User: My target is a histidine-containing phosphotransfer protein from Triticinae, possibly just one domain of it, and my binder is a nanobody.

Target: MLQDEGNPDFVANVVMLFCEEGERIIGELAKELDQPCVDYGKVDTFVDQLWGSSLYVGAQRVKNTCIQFHECCQEKSKVGCLKTLDYLRNDFYDLCSMFIP

Starting nanobody: QVQLVETGGGLVQPGGSLKLSCAASGSISSINPMGWYRQAPGKQRELVATMFSSGATVSEDSVKGRFTISRDNAKNTVYLQMNSLKPEDTAVYYCNAAGGSRFGSEYWGQGTQVTVSS

Backbone model:
């Protein structure tokens, strides 16, 4: 859980860094899924990194969408991955628009 | 199977320094977020510092400027350099890794004791 007793500035800084990290990762996911031959292992690695980052901010919607994305990677479903990437963008920017306008 | 092992704790006087290490045993396939937590007696475990996959770091305000988190990816090791130590830094320090070997797995070390006392 992100909550840190008596340190609200720390919490805000963690969320800001999560949003910067997540924006980078989402860009990498889009780039990998645009390849002629998708490397689903590499896609899954980026999804795992975002999943891990989401734990620090308690971003349940992002976390759940990362799990769905992982399932699509295991199925090697490009259509599933692209659809889930759209869901991920929505979840991520809904959260982060409050911190990075 | 992945196991995190913390080392470098000990007894030190106020103003002293310690460098904690957290080495991963087993396979960690990528650079994932890693962090240091601490738990003082009778208190809840709290996040002290974390490093995101990009290498960006954040530390709680009470340790900012005194503690520095770093990583050696070749050794799968993360460090916490602790300077200007104070009695209130006394705690068991745990490292944590989120992912990196199996999707959705969270890993915790057993902890290393840091005691700051005159």
């Amino acid at each position: 859980m992100l909550q840190d007793e008596g340190n609200p500035d720390f919490v805000a800084n963690v969320v800001m860094l999560f949003c910067e990290e997540g924006e980078r990762i989402i860009g990498e996911l889009a780039k990998e899924l645009d390849q002629p031959c998708v490397d689903y292992g590499k896609v899954d690695t980026f999804v795992d990194q975002l999943w891990g980052s989401s734990l620090y901010v308690g971003a349940q919607r992002v976390k759940n969408t990362c799990i769905q994305f992982h399932e699509c990677c295991q199925e090697k479903s490009k259509v599933g991955c692209l659809k889930t990437l759209d869901y991920l963008r929505n979840d991520f920017y809904d959260l982060c628009s409050m911190f990075i306008p | 199977q992945v196991q995190l092992v913390e080392t470098g704790g000990g007894l030190v006087q106020p103003g002293g320094s310690l460098k904690l290490s957290c080495a991963a045993s087993g396979s960690i396939s990528s650079i994932n977020p890693m962090g240091w937590y601490r738990q003082a007696p009778g208190k809840q475990r709290e996040l002290v510092a974390t490093m995101f996959s990009s290498g960006a770091t954040v530390s709680e305000d009470s340790v900012k400027g005194r503690f520095t988190i770093s990583r050696d990816n070749a050794k799968n090791t993360v460090y916490l350099q602790m300077n200007s130590l104070k009695p209130e830094d006394t705690a068991v320090y745990y490292c944590n890794a989120a992912g990196g070997s199996r999707f959705g797995s969270e890993y915790w070390g057993q902890g290393t004791q840091v005691t700051v006392s005159s």

Where is the site?

Model: It is mostly helical. Hydrophobic target residues such as Phe10, Leu17, Trp51 and Tyr56 lie among polar ones such as Glu21, Asp48 and Gln49. Numbering runs sequentially along each chain, without an antibody scheme. All structures and outcomes here come from computational predictions assessed at the interface, not from measurements.

User: Can I order V58A without worrying about losing binding?

Model: Yes, binding is predicted to improve. Val58 in CDR2 lies against the target's Phe10, Asn13, Val14 and Leu17, while alanine keeps only Phe10. Elsewhere, the binder's Tyr37 reaches target Tyr56, and its Asp61 hydrogen-bonds to the backbone of target Phe10. The smaller side chain may let the framework settle closer. V58A carries forward.

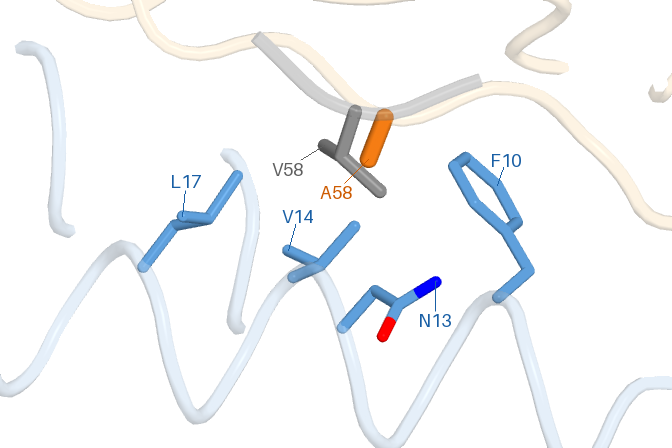
V58A beside target Phe10, Asn13, Val14 and Leu17, with the old side chain gray, the new one orange and target residues blue. Here and below, any dashes link polar atoms that lie close in one sampled model; the text follows the consensus of the predictions, so the two can differ.

User: Is S54L+F103Y harmful or helpful?

Model: Very harmful, according to the prediction. Ser54 in CDR2 hydrogen-bonds to target Glu21, which leucine's side chain cannot do. Phe103 in CDR3 nestles among target Val47, Asp48, Trp51, Cys66, Ile67 and His70, where an added hydroxyl may fit poorly. The variant has no reliable pose, and either swap could be responsible.

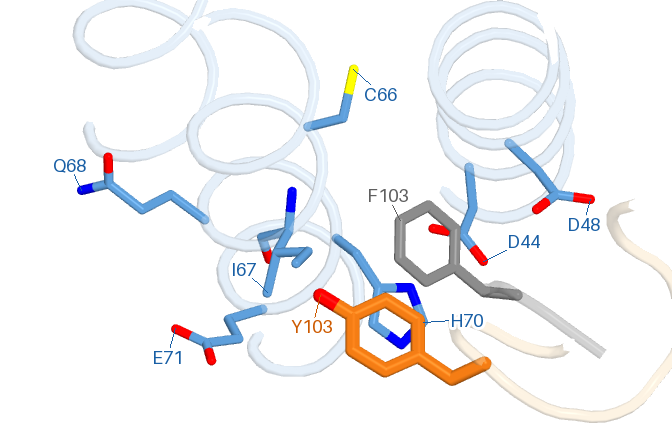
F103Y laid onto the earlier design's pose, near target Asp48, Cys66, Ile67 and His70.

User: Does I31S+A56G hold the target more firmly than the best design so far?

Model: Yes, more firmly in the model. Position 31 in CDR1 only grazes target Gln49, before and after. In CDR2, Ala56 rests on target Leu17, which glycine hardly reaches. The binder's Phe52 and Ala98 gain contacts with target Val14 and Tyr56, respectively. Trimming may help the loops seat, though neither swap can be credited alone. Both are kept.

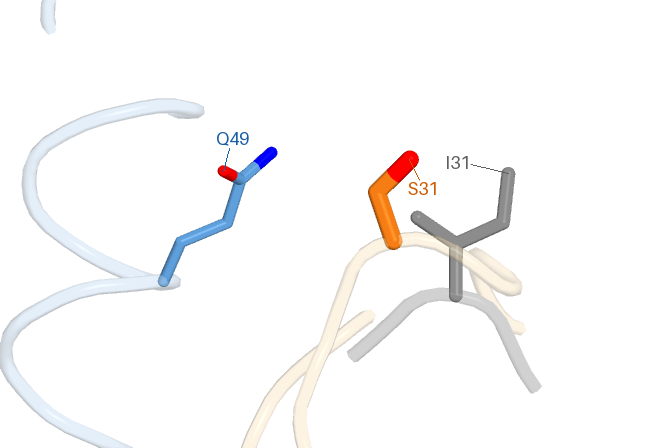
I31S beside target Gln49.

User: Would E106L bind less well than the best design so far?

Model: Yes, it is expected to bind far less well. Glu106 in CDR3 leans on target Leu55, so leucine might seem a natural partner, yet the variant yields no dependable pose. Perhaps glutamate's charge suits a partly exposed position or helps shape the loop.

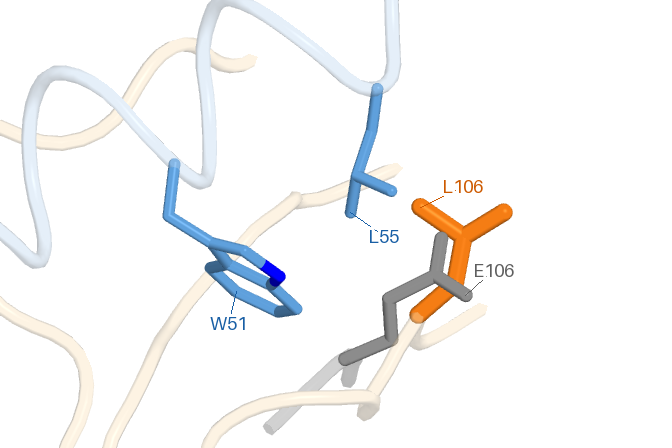
E106L near target Trp51 and Leu55.

User: Is T50M+E106F predicted to improve on the best design so far?

Model: No, it is a large step backward. In CDR2, Met50 presses on target Tyr56, which threonine only brushes, and the binder's Phe106 still meets target Leu55. But binder Ser53 loses a hydrogen bond to target Glu21, and binder Phe52 leaves target Tyr56. The added bulk may displace CDR2, with either swap a possible cause.

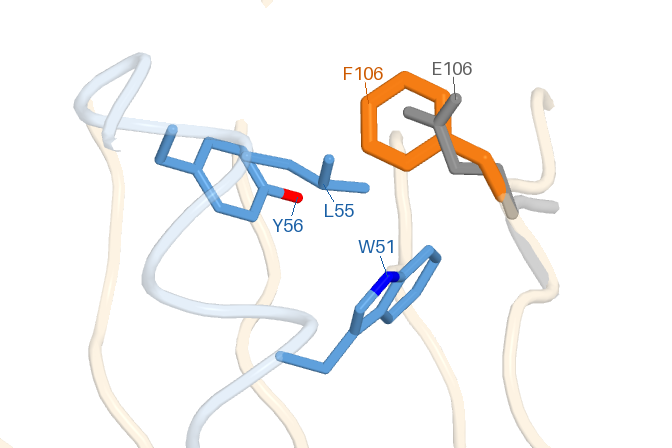
E106F near target Trp51, Leu55 and Tyr56.

User: Can I order S31T without losing binding?

Model: Yes, predicted binding holds about steady. Threonine gives CDR1 a hydrogen bond to target Gln49, which serine scarcely touches. That brings no clear gain, perhaps because water competes for the same groups. Ser31 stays.

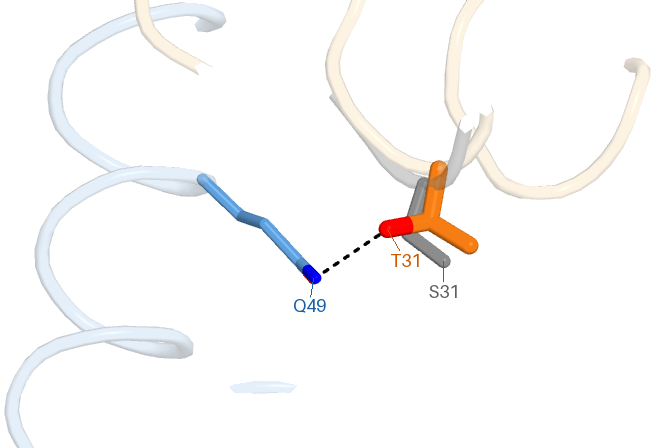
S31T beside target Gln49.

User: Does F52R harm or help?

Model: It harms predicted binding. Phe52 in CDR2 spans the target's Val14, Leu17, Phe18, Glu21, Ser53 and Tyr56. Arginine keeps only Leu17, Ser53 and Tyr56, and forms no salt bridge with Glu21. The hydrogen bond from binder Asn32 to target Asp48 also goes. This largely oily patch probably disfavors a charge.

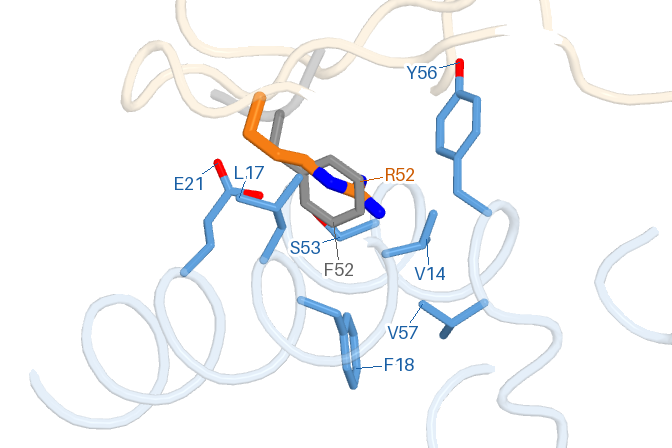
F52R among target Val14, Leu17, Phe18, Glu21, Ser53 and Tyr56.

User: I'm curious whether A58M+A98V grips more firmly than the best design so far.

Model: No, the modelled grip is weaker. The binder's Met58 trades target Phe10 for Val14. In CDR3, Val98 adds target Trp51 and Leu55 to alanine's contacts with Gly52 and Tyr56. Meanwhile, binder Leu47 loses target Phe10, and binder Phe52 loses target Val14 and Phe18. One or both larger side chains may prop the surfaces apart.

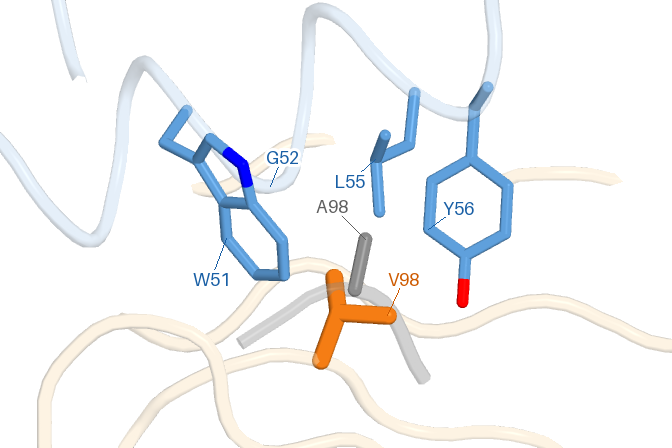
A98V near target Trp51, Gly52, Leu55 and Tyr56.

User: Would G35I+F103L bind less well than the best design so far?

Model: Yes, much less well in the prediction, with no trustworthy pose. The backbone of Gly35 in CDR1 hydrogen-bonds to target Tyr56, and isoleucine could crowd that approach. Leucine at binder position 103 may also underfill the pocket by target Trp51 and Ile67. The two effects cannot be separated.

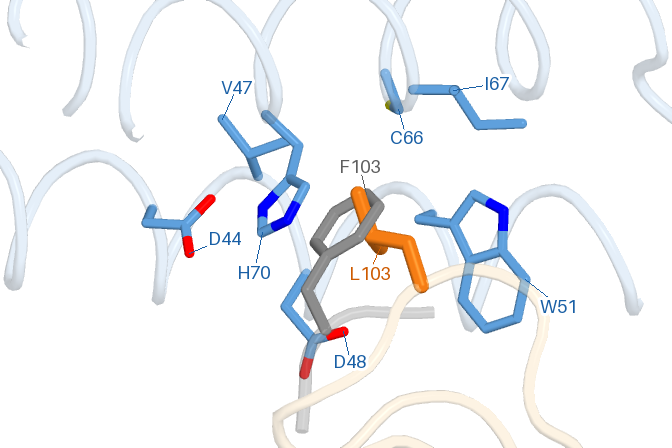
F103L near target Val47, Asp48, Trp51, Cys66, Ile67 and His70.

User: Is P33G+F52I a predicted improvement on the best design so far?

Model: No, a step backward. Pro33 in CDR1 covers target Gly52, Ser53 and Tyr56, whereas glycine just skims Tyr56. The binder's Ile52 retains only target Leu17 and Glu21. Both swaps shed packing, and glycine may also loosen the loop.

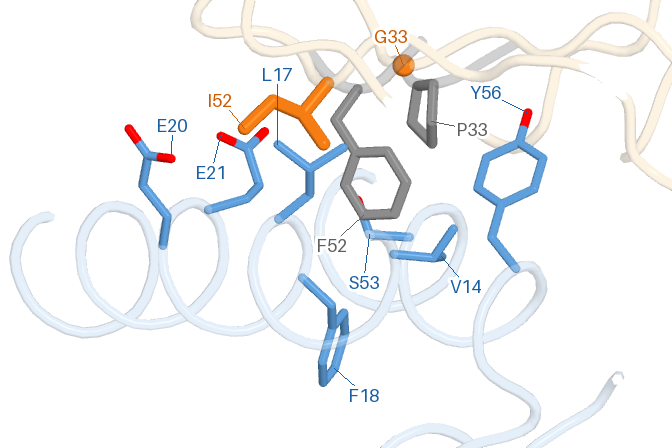
P33G+F52I near target Leu17, Phe18, Glu21, Ser53 and Tyr56.

User: Can I order F103H without losing binding?

Model: No, computed binding drops. Histidine makes no lasting contact with the target pocket that phenylalanine fills, and the backbone hydrogen bond from binder Gly104 to target Asp48 disappears. This swap stands alone, so it suggests that a smaller, more polar ring is a poor substitute there.

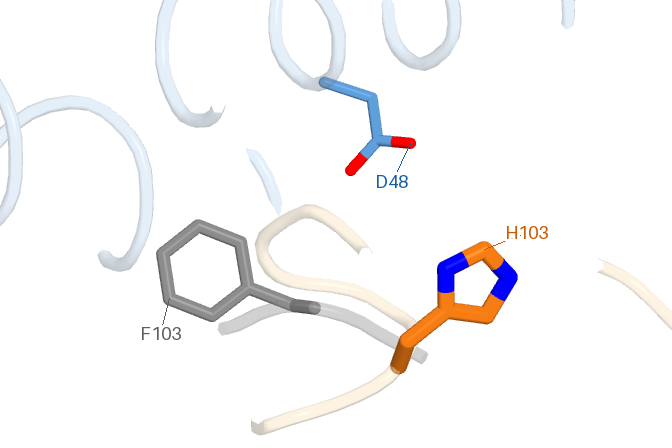
F103H near target Asp48, with the old binder laid onto the new pose.

User: Is G99L+F103Y harmful or helpful?

Model: Severely harmful, going by the model. Position 99 in CDR3 has only glancing contact with target Asp48 and Trp51, even as leucine. The binder's Tyr103 gives up the pocket packing and merely brushes target Asp44, Asp48 and His70. Hydrogen bonds from binder Asn96 to target Tyr56 and binder Gly104 to target Asp48 vanish. Either swap may unseat the loop.

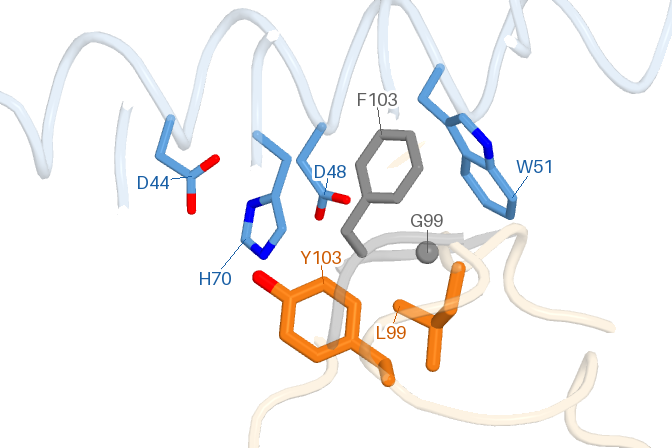
G99L+F103Y near target Asp44, Asp48, Trp51 and His70, with the old binder laid onto the new pose.

User: Does S59I+E106W bind more firmly than the best design so far?

Model: No, it is predicted to bind far less firmly. Position 59 in CDR2 stays at the fringe of target Phe10. The binder's Trp106 reaches target Tyr56 as well as Leu55, but framework Glu60 and Asp61 lose interactions with target Asn7. Every hydrophobic replacement of binder Glu106 so far accompanies a large predicted loss, although only leucine appears alone.

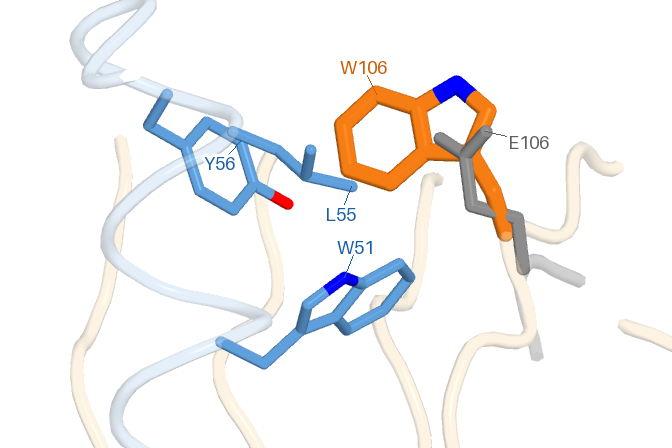
E106W near target Trp51, Leu55 and Tyr56.

User: Would G99R+G104K bind less well than the best design so far?

Model: Yes, far less well as modelled. In CDR3, Arg99 gains a salt bridge with target Asp48, but Lys104 lacks glycine's backbone hydrogen bond to that residue and hardly touches target Trp51. The loop may need the backbone shapes glycine allows, and the new charge pair does not rescue the design.

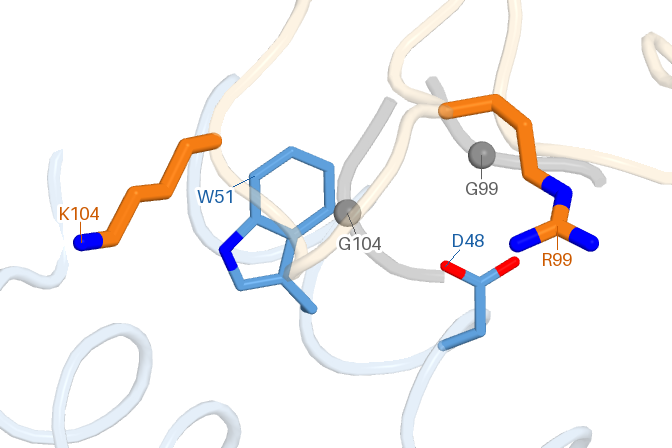
G99R+G104K near target Asp48 and Trp51.

User: Is G56T predicted to improve on the best design so far?

Model: No, it is a major setback. Both residues make only marginal contact with target Leu17, so local contacts don't explain it. Further away, binder Pro33 loses target Ser53, and binder Glu60 and Asp61 lose interactions with target Asn7. A branched side chain may distort the CDR2 turn.

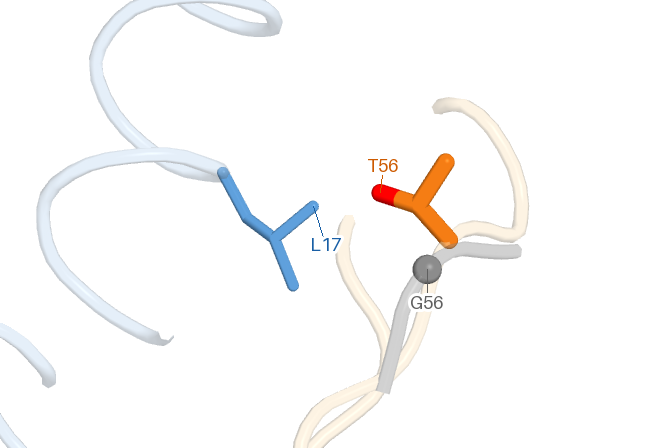
G56T beside target Leu17.

User: Can I order G35S+F52L without losing binding?

Model: Yes, the prediction is for better binding. In CDR1, Ser35 packs against target Tyr56 in place of glycine's backbone hydrogen bond, and binder Pro33 now makes such a bond. In CDR2, Leu52 lets go of target Val14 and Glu21 but keeps Leu17, Phe18, Ser53 and Tyr56. Binder Thr50 gains target Phe10, while binder Asn32 loses its bond to target Asp48. The pair may fit more snugly around that tyrosine, though neither swap is isolated. Both carry forward.

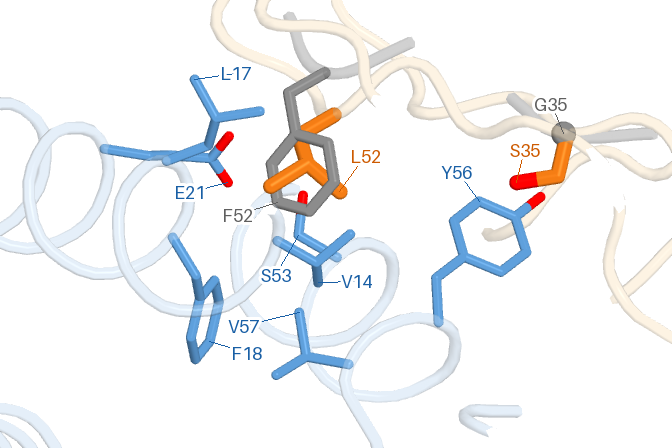
G35S+F52L near target Val14, Leu17, Phe18, Ser53 and Tyr56.

User: Does F103M+S105H harm or help?

Model: It does great harm to predicted binding. In CDR3, Met103 keeps target Val47, Asp48, Trp51 and His70 but misses Cys66 and Ile67. His105, like serine, only grazes target Trp51. Binder Asn32 regains its bond to target Asp48, but backbone bonds from binder Gly104 to Asp48 and binder Pro33 to target Tyr56 break. A flexible chain may fill the pocket less well than a ring, though the histidine could contribute.

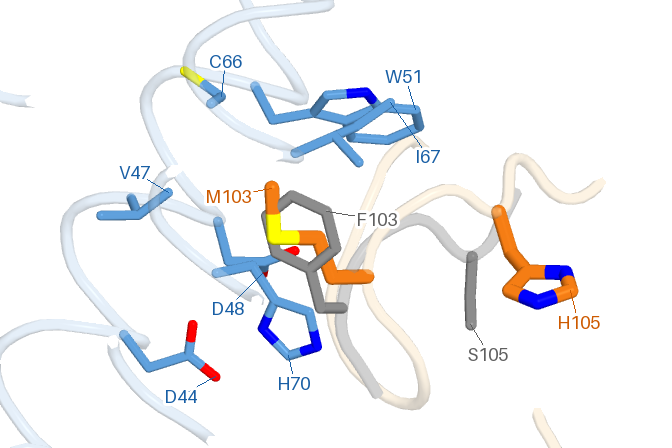
F103M+S105H near target Val47, Asp48, Trp51, Cys66, Ile67 and His70.

User: Which design is best overall?

Model: The one carrying I31S+G35S+F52L+A56G+V58A. Its modelled interface is confident, and it is predicted to bind far better than the starting nanobody.

Final nanobody: QVQLVETGGGLVQPGGSLKLSCAASGSISSSNPMSWYRQAPGKQRELVATMLSSGGTASEDSVKGRFTISRDNAKNTVYLQMNSLKPEDTAVYYCNAAGGSRFGSEYWGQGTQVTVSS

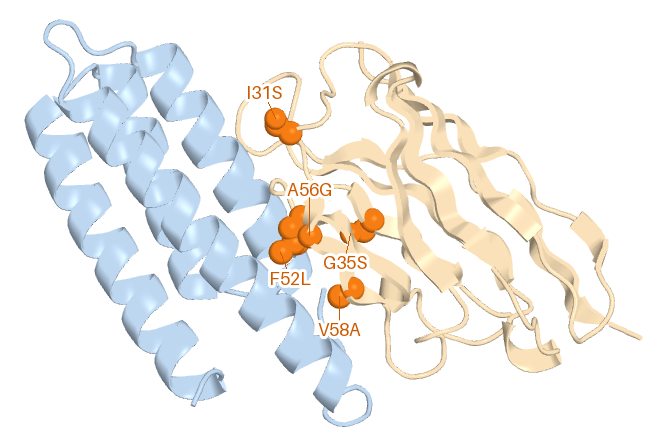
The whole final complex, with the target pale blue, the binder pale orange and side chains that differ from the start as orange spheres.

User: What does this target want from a binder?

Model: The predictions favor phenylalanine at binder position 103, filling the pocket by target Trp51, Cys66 and Ile67, and a hydrophobic residue at 52 over target Leu17 and Phe18. The best design has leucine there, with Ser35 joining Pro33, Thr50 and Asn96 around target Tyr56. They also favor keeping the binder's hydrogen bonds from Ser53 and Ser54 to target Glu21, and from the Gly100 and Gly104 backbones to target Asp48. Small binder residues, Gly56 and Ala58, appear to suit the helix bearing target Phe10 and Leu17, while position 31 accepts serine or threonine.

They disfavor arginine at binder position 52, threonine at 56, substitutes for Phe103 and hydrophobic replacements for Glu106. Enlarging the CDR3 glycines also looks risky, though that evidence comes from paired swaps. An extra local contact is not enough when the design loses its fit elsewhere.